# Reading a minibinder interface on a four-helix bundle

The target is a four-helix bundle protein from Bacteroidota, and the sequence used here may be just one domain of it.

Target sequence: MKNYLHTPIYKKSEEIFETLKAITDLFPEDDPMLSDLKGQLLGDAMLIQAKLAGAFGVKLYDLKMENATLIRKAARDLMVSYHTLKMLGFEDLEYYQLIRKQIEEFRLLFIEWVAGFNSKHFITDNWGLFNPPGIAPDYEQRSDELNFLDEDDESDIQ

The binding site is mostly helical. At one end, the target's charged E18, K21 and D25 lie beside greasy F17, L42 and M46. The middle has small side chains, including A50, A53 and G54. The far end holds L63 and N67, along with loop residues V58, K59, L60, I123 and T124. The starting design, an 86-residue minibinder, lays its third helix along this surface.

Starting binder: MDEEEEEEEEELEEAIEELEELIDEIEGGKYEDELSEALEYLAEIISEILSFSGSASDEDWDLLGKAAIIYSLVEEADLYERRRSR

A model of the two together, with the target as the first chain:
Amino acid sequence: MKNYLHTPIYKKSEEIFETLKAITDLFPEDDPMLSDLKGQLLGDAMLIQAKLAGAFGVKLYDLKMENATLIRKAARDLMVSYHTLKMLGFEDLEYYQLIRKQIEEFRLLFIEWVAGFNSKHFITDNWGLFNPPGIAPDYEQRSDELNFLDEDDESDIQ
Amino acid sequence: MDEEEEEEEEELEEAIEELEELIDEIEGGKYEDELSEALEYLAEIISEILSFSGSASDEDWDLLGKAAIIYSLVEEADLYERRRSR
Repeated sequence: MKNYLHTPIYKKSEEIFETLKAITDLFPEDDPMLSDLKGQLLGDAMLIQAKLAGAFGVKLYDLKMENATLIRKAARDLMVSYHTLKMLGFEDLEYYQLIRKQIEEFRLLFIEWVAGFNSKHFITDNWGLFNPPGIAPDYEQRSDELNFLDEDDESDIQ
Repeated sequence: MDEEEEEEEEELEEAIEELEELIDEIEGGKYEDELSEALEYLAEIISEILSFSGSASDEDWDLLGKAAIIYSLVEEADLYERRRSR
């Protein structure tokens, strides 16, 4: 479970969070709009870390994909927040370019990470959104397709 | 530091201590059968700490990050158990 802490994608998410903390420490203390934005930016970075941990903690393809979509949204929101900072007059805006660079590096790691999801480890998503390729929303799995749920049951733990 | 600021800091410290205790209880397995209750408590305490966001230290933000991770792990465990019983 905690092996995710050593993955390149999780380490990059930590880097983004730490860089955001450093940048938001530069916000003027008496600017209510930037103070409010700080909570939003750090919240997005925390969401990326939390959803990575959650996705590593489950076997199911659709649950991993759901976490991946939330991660993608948060990362995209951080990327475009550059424009909000510019509109609000943040004087040290050039430091935010580091965040945008780190998010591009994260996106490359994200592509490889999603490609590694095991497409055989799934329960059909009857909403039709997060099924592995080729699986319809009404696909009824055979009993032998669900054996992976039992193979890592707590009964096998030493 | 005036008296109002001291009261806010004490309230924030108390909420931080409550969050640490709740995280320990969750990690110790207290809520294995009632994961939704753990999620409700986490959400309430996180929200309380966030009401002090202007006063939050770097350490407070790090604790909130840990709480968000624990929330996500509990949520996924709950969803997984619901899905595997279909």

Every structure here is computed, and every verdict on binding comes from a predicted score for the interface rather than a measurement. Each variant is compared with the baseline, meaning the best design so far.

1. What happens when the binder's third helix takes D58->E and D62->L together? The variant ranks far worse. In the baseline, binder D58 sits near the like-charged target D25, while binder D62 forms a salt bridge with target K21 close to E18. Leucine cannot make that bridge, and glutamate keeps the negative charge at 58. The variant has no reliably predicted placement, and the two effects cannot be separated.

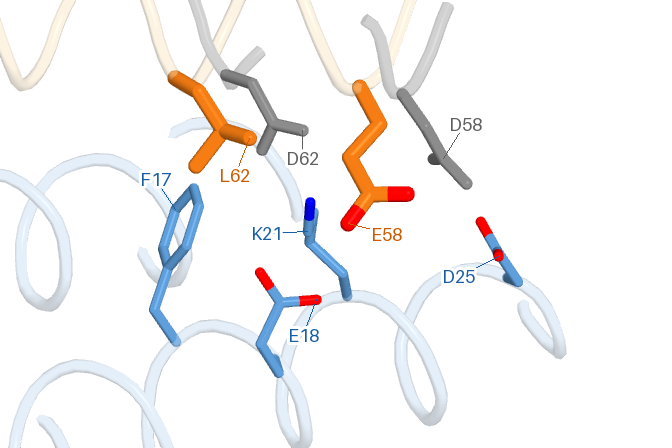
D58->E and D62->L laid onto the earlier design's pose near target F17, E18, K21 and D25, with old side chains gray, new ones orange and target residues blue. These views use one predicted model apiece and draw its polar contacts as dashes; the description keeps to bonds found in a majority of the models.

2. How does L50->R, in the binder's second helix, compare? It is inferior by the score. Neither leucine nor arginine keeps a consistent contact with the target, so the contacts do not explain the loss. Exchanging a greasy side chain for a charged one may disturb the binder's own packing.

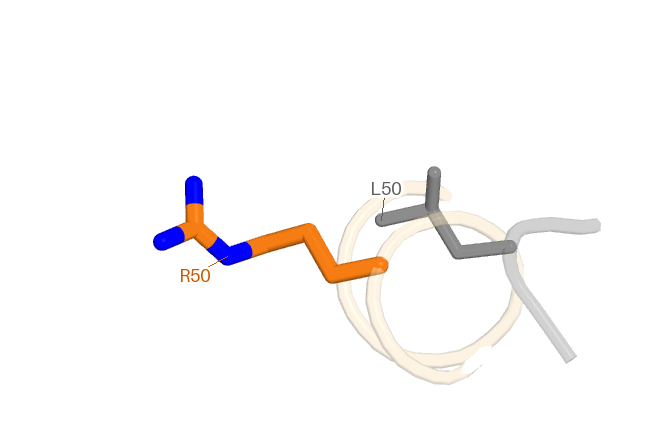
The binder's L50->R, with no target residue close enough to draw.

3. What does D58->N do on its own? The modelled interface deteriorates. Asparagine removes the like-charge pairing with target D25, hydrogen-bonds to it instead and rests against target K21. Binder I69 also gains a contact with target Q49. All of this looks favorable, and it leaves the outcome unexplained. The baseline keeps its aspartate.

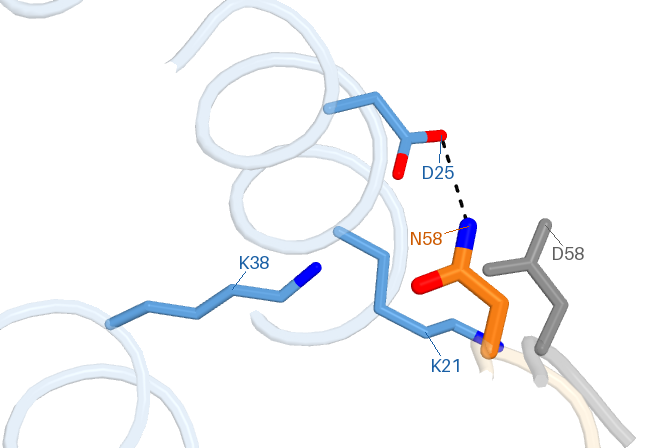
D58->N with target K21, D25 and K38.

4. And L64->M, in the binder's third helix? This variant is superior by the score and becomes the baseline. Both side chains lie against target M46, but methionine is longer, unbranched and more flexible, so it may fit that greasy neighbor more closely. Further along the helix, binder I69 now reaches target A53.

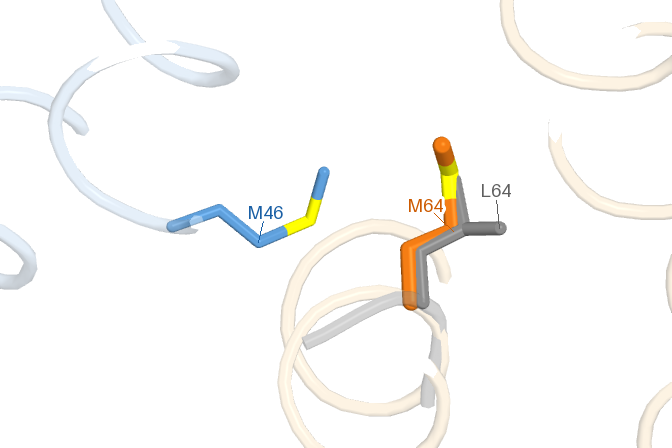
L64->M beside target M46.

5. What comes of S72->W, near the middle of the same helix? It ranks far worse, and the prediction no longer settles on a binding arrangement. The binder's serine sits against target A50 and hydrogen-bonds to its backbone. That suggests a close approach between helices, where tryptophan would lose the hydroxyl and find little room for its rings.

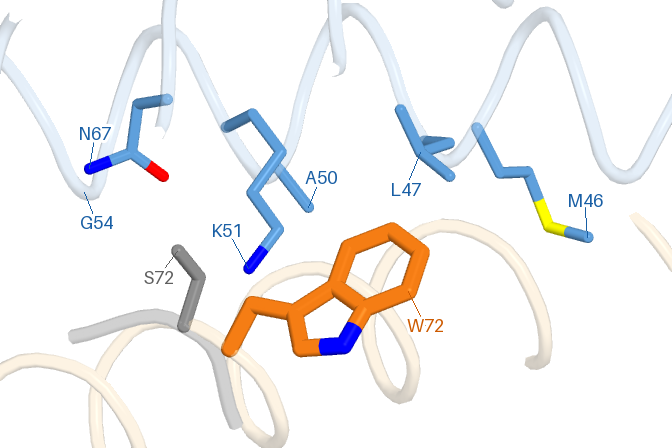
S72->W with target M46, L47, A50, K51, G54 and N67.

6. How do D58->H and A68->I fare as a pair? The variant is far inferior by the score. In the baseline, binder D58 lies near target D25 and binder A68 touches target M46; the variant's placement is too uncertain to give new contacts. A ring at 58 or a branched side chain at 68 could crowd the interface, but neither is isolated here.

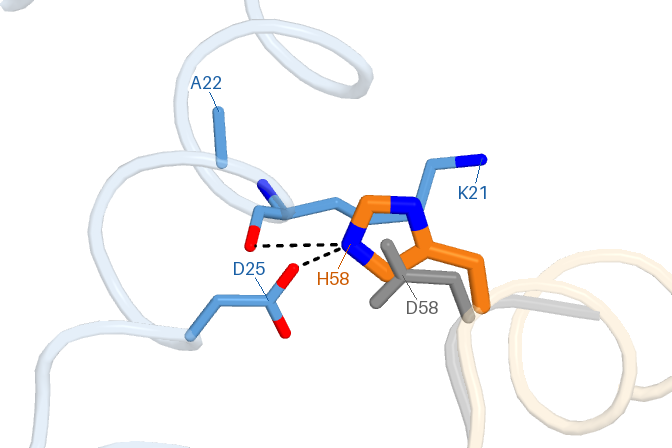
D58->H, one of the two replacements, with target K21, A22 and D25.

7. What is the effect of I69->E, a charge in place of a hydrocarbon? The ranking is essentially unchanged. The binder's isoleucine touches target A50 and A53. Glutamate keeps both, adds Y10 and Q49, and hydrogen-bonds to target Y4 and Y10, while binder Y80 picks up target K59. The new bonds may only repay the cost of taking a charge out of water. I69 stays.

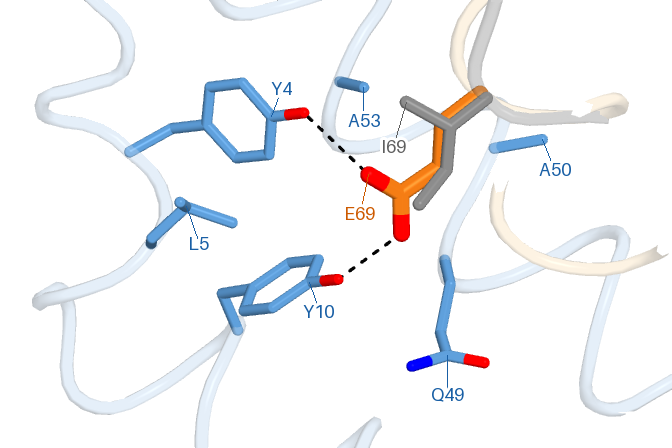
I69->E with target Y4, L5, Y10, Q49, A50 and A53.

8. What about shortening a binder side chain by one carbon, with E76->D? The modelled interface deteriorates sharply. Yet aspartate, like glutamate, lies against target G54 and V58 and hydrogen-bonds to target N67, so the partners do not account for the drop. The shorter side chain may strain to reach them, and aspartate is also less suited to a helix.

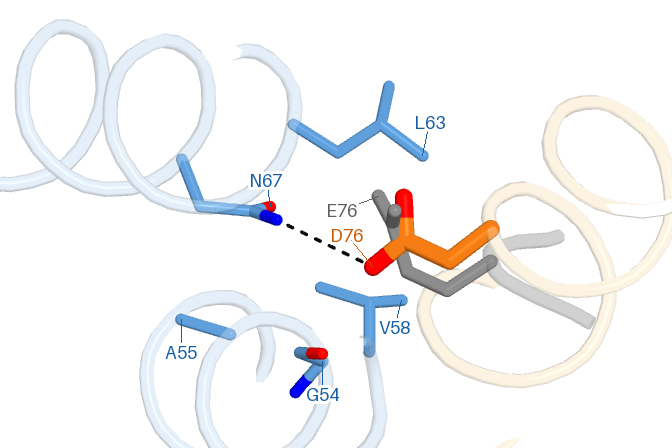
E76->D with target G54, A55, V58, L63 and N67.

9. Where do L79->I and R83->V, late in the third helix, leave the design? It ranks far worse, with no dependable docked arrangement. Binder L79 normally rests on target L63. Binder R83 lies against target L60 and I123, forms a salt bridge with the target's D62 and hydrogen-bonds to the I123 backbone. Valine can make neither polar interaction, a plausible cause, though the change to isoleucine may contribute too.

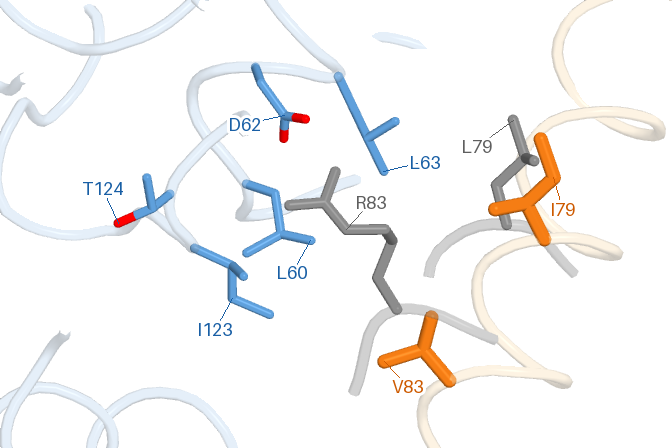
L79->I and R83->V laid onto the earlier design's pose, with target L60, D62, L63, I123 and T124.

10. Does R86->Y, at the binder's C-terminus, change anything? By the score, the variant is about level with the baseline. Arginine only grazes target L146, tyrosine finds no lasting partner, and binder I69 loses its contact with target A53. This loop position appears to contribute little, and R86 stays.

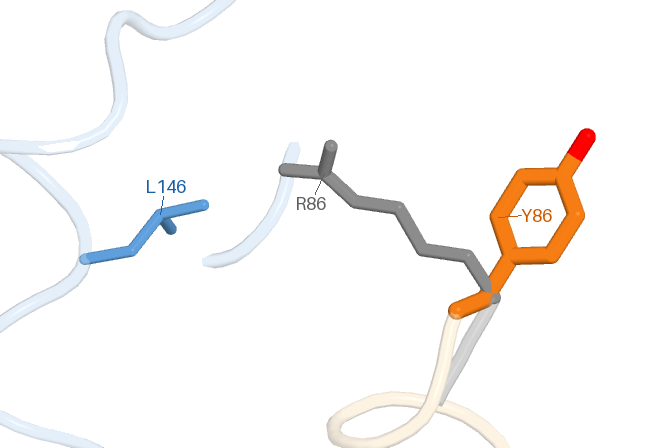
R86->Y near target L146.

11. What follows from reversing a binder charge with D58->K? The variant is far inferior by the score, and its position on the target becomes uncertain. Lysine might be expected to pair with target D25, the neighbor that shares the aspartate's charge. However, target K21 and K38 are also nearby and could repel it, so a single pair of charges is a poor guide here.

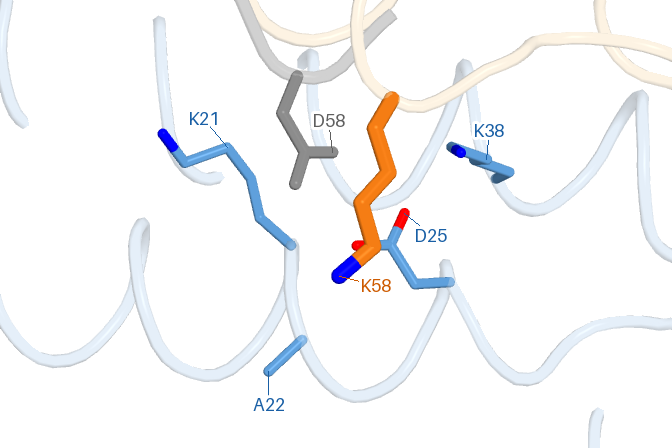
D58->K laid onto the earlier design's pose, with target K21, A22, D25 and K38.

12. How does one aromatic residue compare with another in W61->Y? The modelled interface holds steady. The binder's tryptophan covers target G39 and L42, whereas tyrosine keeps L42 and exchanges G39 for K38. Either ring system seems able to cover this patch, and the baseline retains W61.

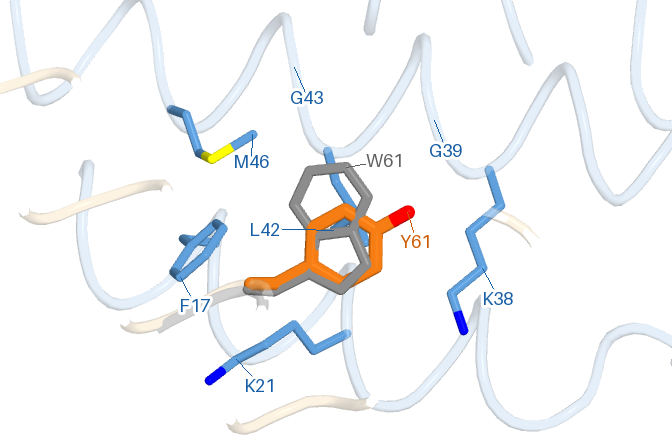
W61->Y with target F17, K21, K38, G39, L42, G43 and M46.

13. What results when the binder combines D62->E with R86->F? The variant ranks far worse and cannot be placed with confidence. Glutamate keeps the charge that pairs with target K21, but its extra length could spoil that salt bridge or bring it nearer target E18. R86 only brushes target L146 and has already tolerated tyrosine. Suspicion therefore falls on position 62, although this pair cannot prove it.

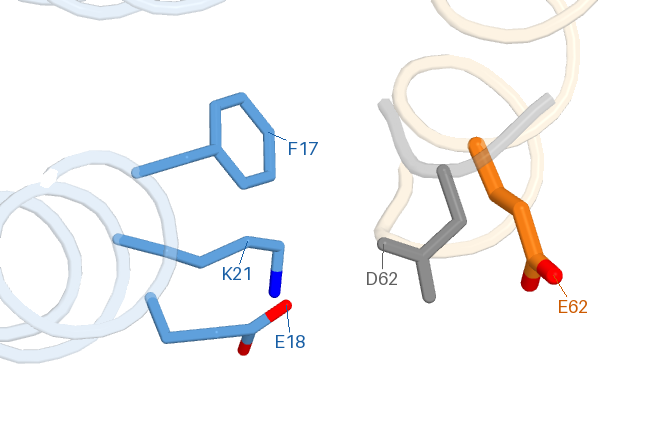
D62->E, one of the two replacements, with target F17, E18 and K21.

14. What does adding a methyl group with G65->A do? The modelled interface improves, and this variant becomes the baseline. The binder's glycine scarcely reaches target M46, while alanine nestles against both M46 and F17. It probably fills a small greasy gap, and alanine also favors a helix more than glycine does. Elsewhere, binder D58 gains contact with target K21, and binder Y80 loses a hydrogen bond to the target L149 backbone.

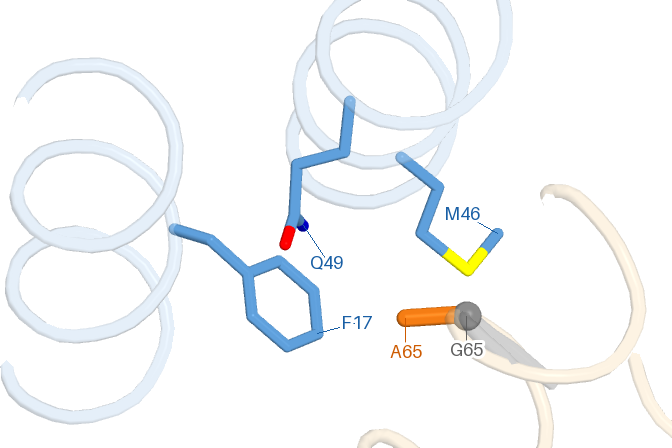
G65->A with target F17, M46 and Q49.

15. And a neutral amide in the binder, with D62->Q? It is far inferior by the score. Glutamine escapes the like charge of target E18 but loses the salt bridge to target K21 and makes no stable contact. Binder D58 pairs with K21 instead, while binder A65 loses target F17 and binder E76 loses target V58. Taken with the leucine and glutamate variants, this suggests that position 62 needs both aspartate's charge and its short reach.

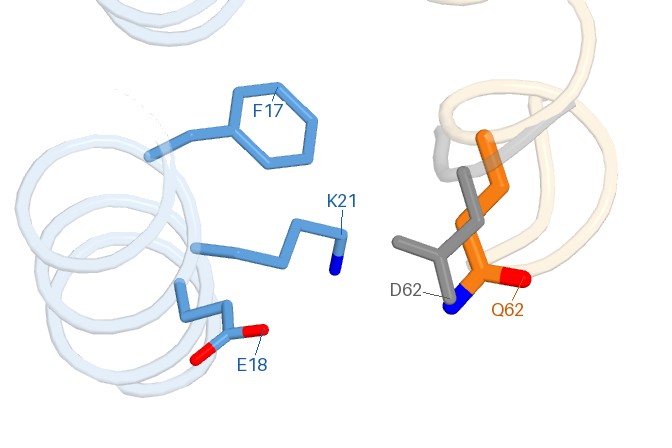
D62->Q with target F17, E18 and K21.

16. How does D58->N fare when joined by Y80->E? The pair ranks better and is carried forward. Binder N58 stays against target K21 and hydrogen-bonds to D25. Binder Y80 had leaned on target K59, L60 and L149; glutamate touches V58 and L60 and hydrogen-bonds to the backbone of K59 and L60, a good use of a carboxylate beside a loop. Binder W61 gains target G43 and binder A68 gains M46, while the binder's A65, E75 and E76 lose target M46, K51 and V58 respectively. D58->N alone ranked worse on an earlier baseline, which points toward E80, but Y80->E is never tested alone.

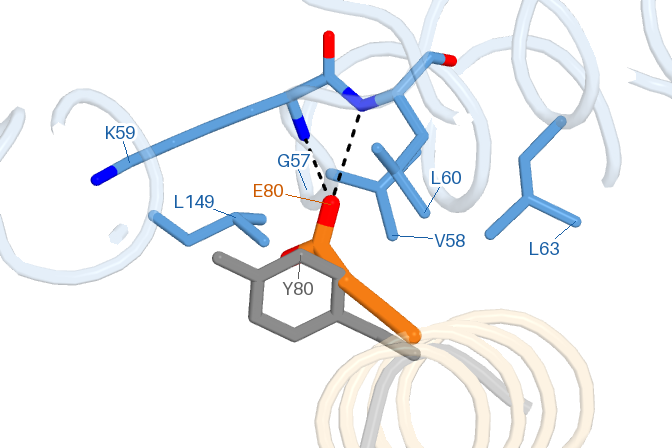
Y80->E, one of the two replacements, with target G57, V58, K59, L60, L63 and L149.

17. What does L50->R do on this baseline? Once again the modelled interface deteriorates. Binder position 50 has no regular target partner with either side chain. Binder A65 regains target M46 and binder E75 its salt bridge to K51, while binder W61 loses target G43 and binder I69 loses A53. These mixed shifts give no clear cause, but the repeated loss fits an indirect role for leucine within the binder.

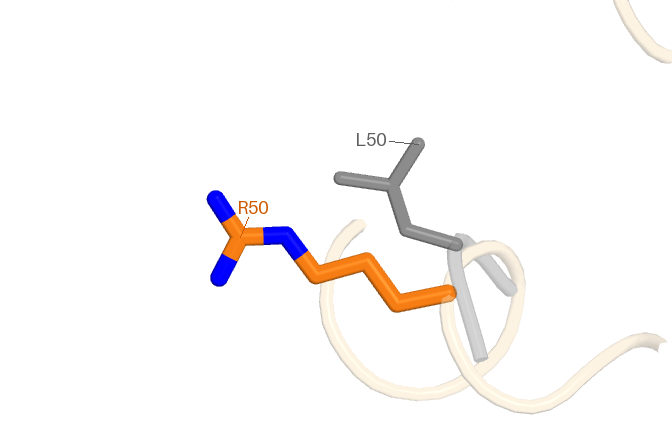
L50->R on the later baseline, again with no target residue near enough to show.

18. What happens when E80->Q removes a binder charge? The two designs rank about equally, so E80 stays. Glutamine preserves the contacts with target V58 and L60 and the hydrogen bonds to the K59 and L60 backbone. It also touches target L149, and binder R84 gains a salt bridge to target D150. Hydrogen bonding to the loop seems to matter more here than charge.

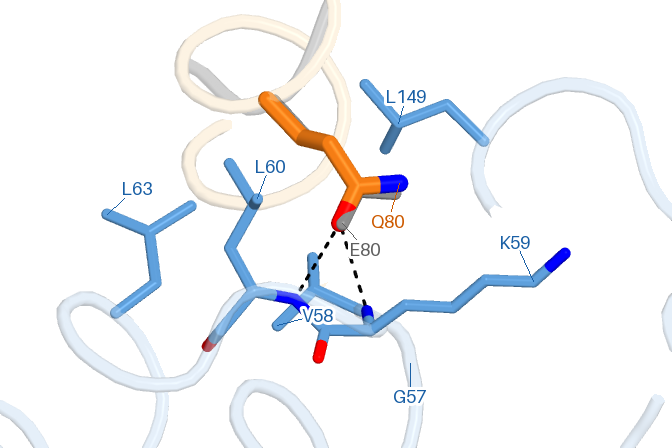
E80->Q with target G57, V58, K59, L60, L63 and L149.

The best design overall is variant 16, which carries D58->N, L64->M, G65->A and Y80->E. It ranks far better than the start, and its interface is predicted with confidence.

Final binder: MDEEEEEEEEELEEAIEELEELIDEIEGGKYEDELSEALEYLAEIISEILSFSGSASNEDWDLMAKAAIIYSLVEEADLEERRRSR

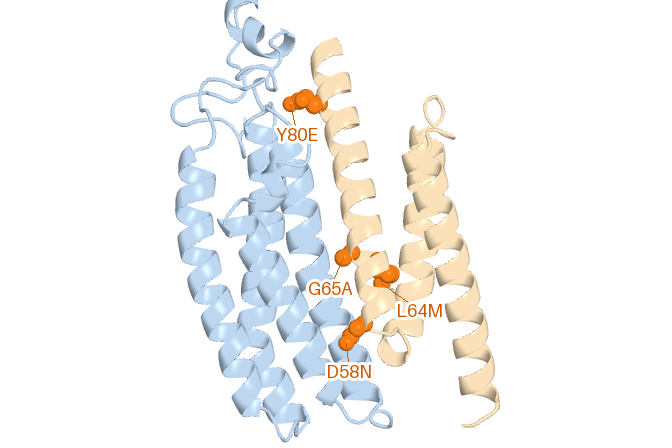
The final complex, with the target pale blue, the binder pale orange and side chains that differ from the start as orange spheres.

So what does this target want from a binder? The predictions favor one long helix that fits closely in the middle and has polar anchors toward both ends. Over the target's F17, L42 and M46, they favor an aromatic residue at binder position 61, methionine at 64 and alanine at 65, with alanine retained at 68. Beside target A50, small, hydrogen-bonding serine suits position 72, while 69 accepts isoleucine or glutamate.

Among the binder's polar anchors, the predictions favor aspartate at 62 for target K21, glutamate at 76 for target N67, and glutamate or glutamine at 80 for the backbone of the target's K59 and L60. The best design also keeps L79 against target L63 and R83 against the target's D62 and I123, though these two are only tested together. N58 is supported only in company with the change at 80, and position 86 appears to matter little.

The predictions argue against bulk at 72, lysine at 58, a shorter acid at 76, arginine at 50 and giving up aspartate at 62. They also caution against counting on extra contacts, since several variants gain them without ranking any better.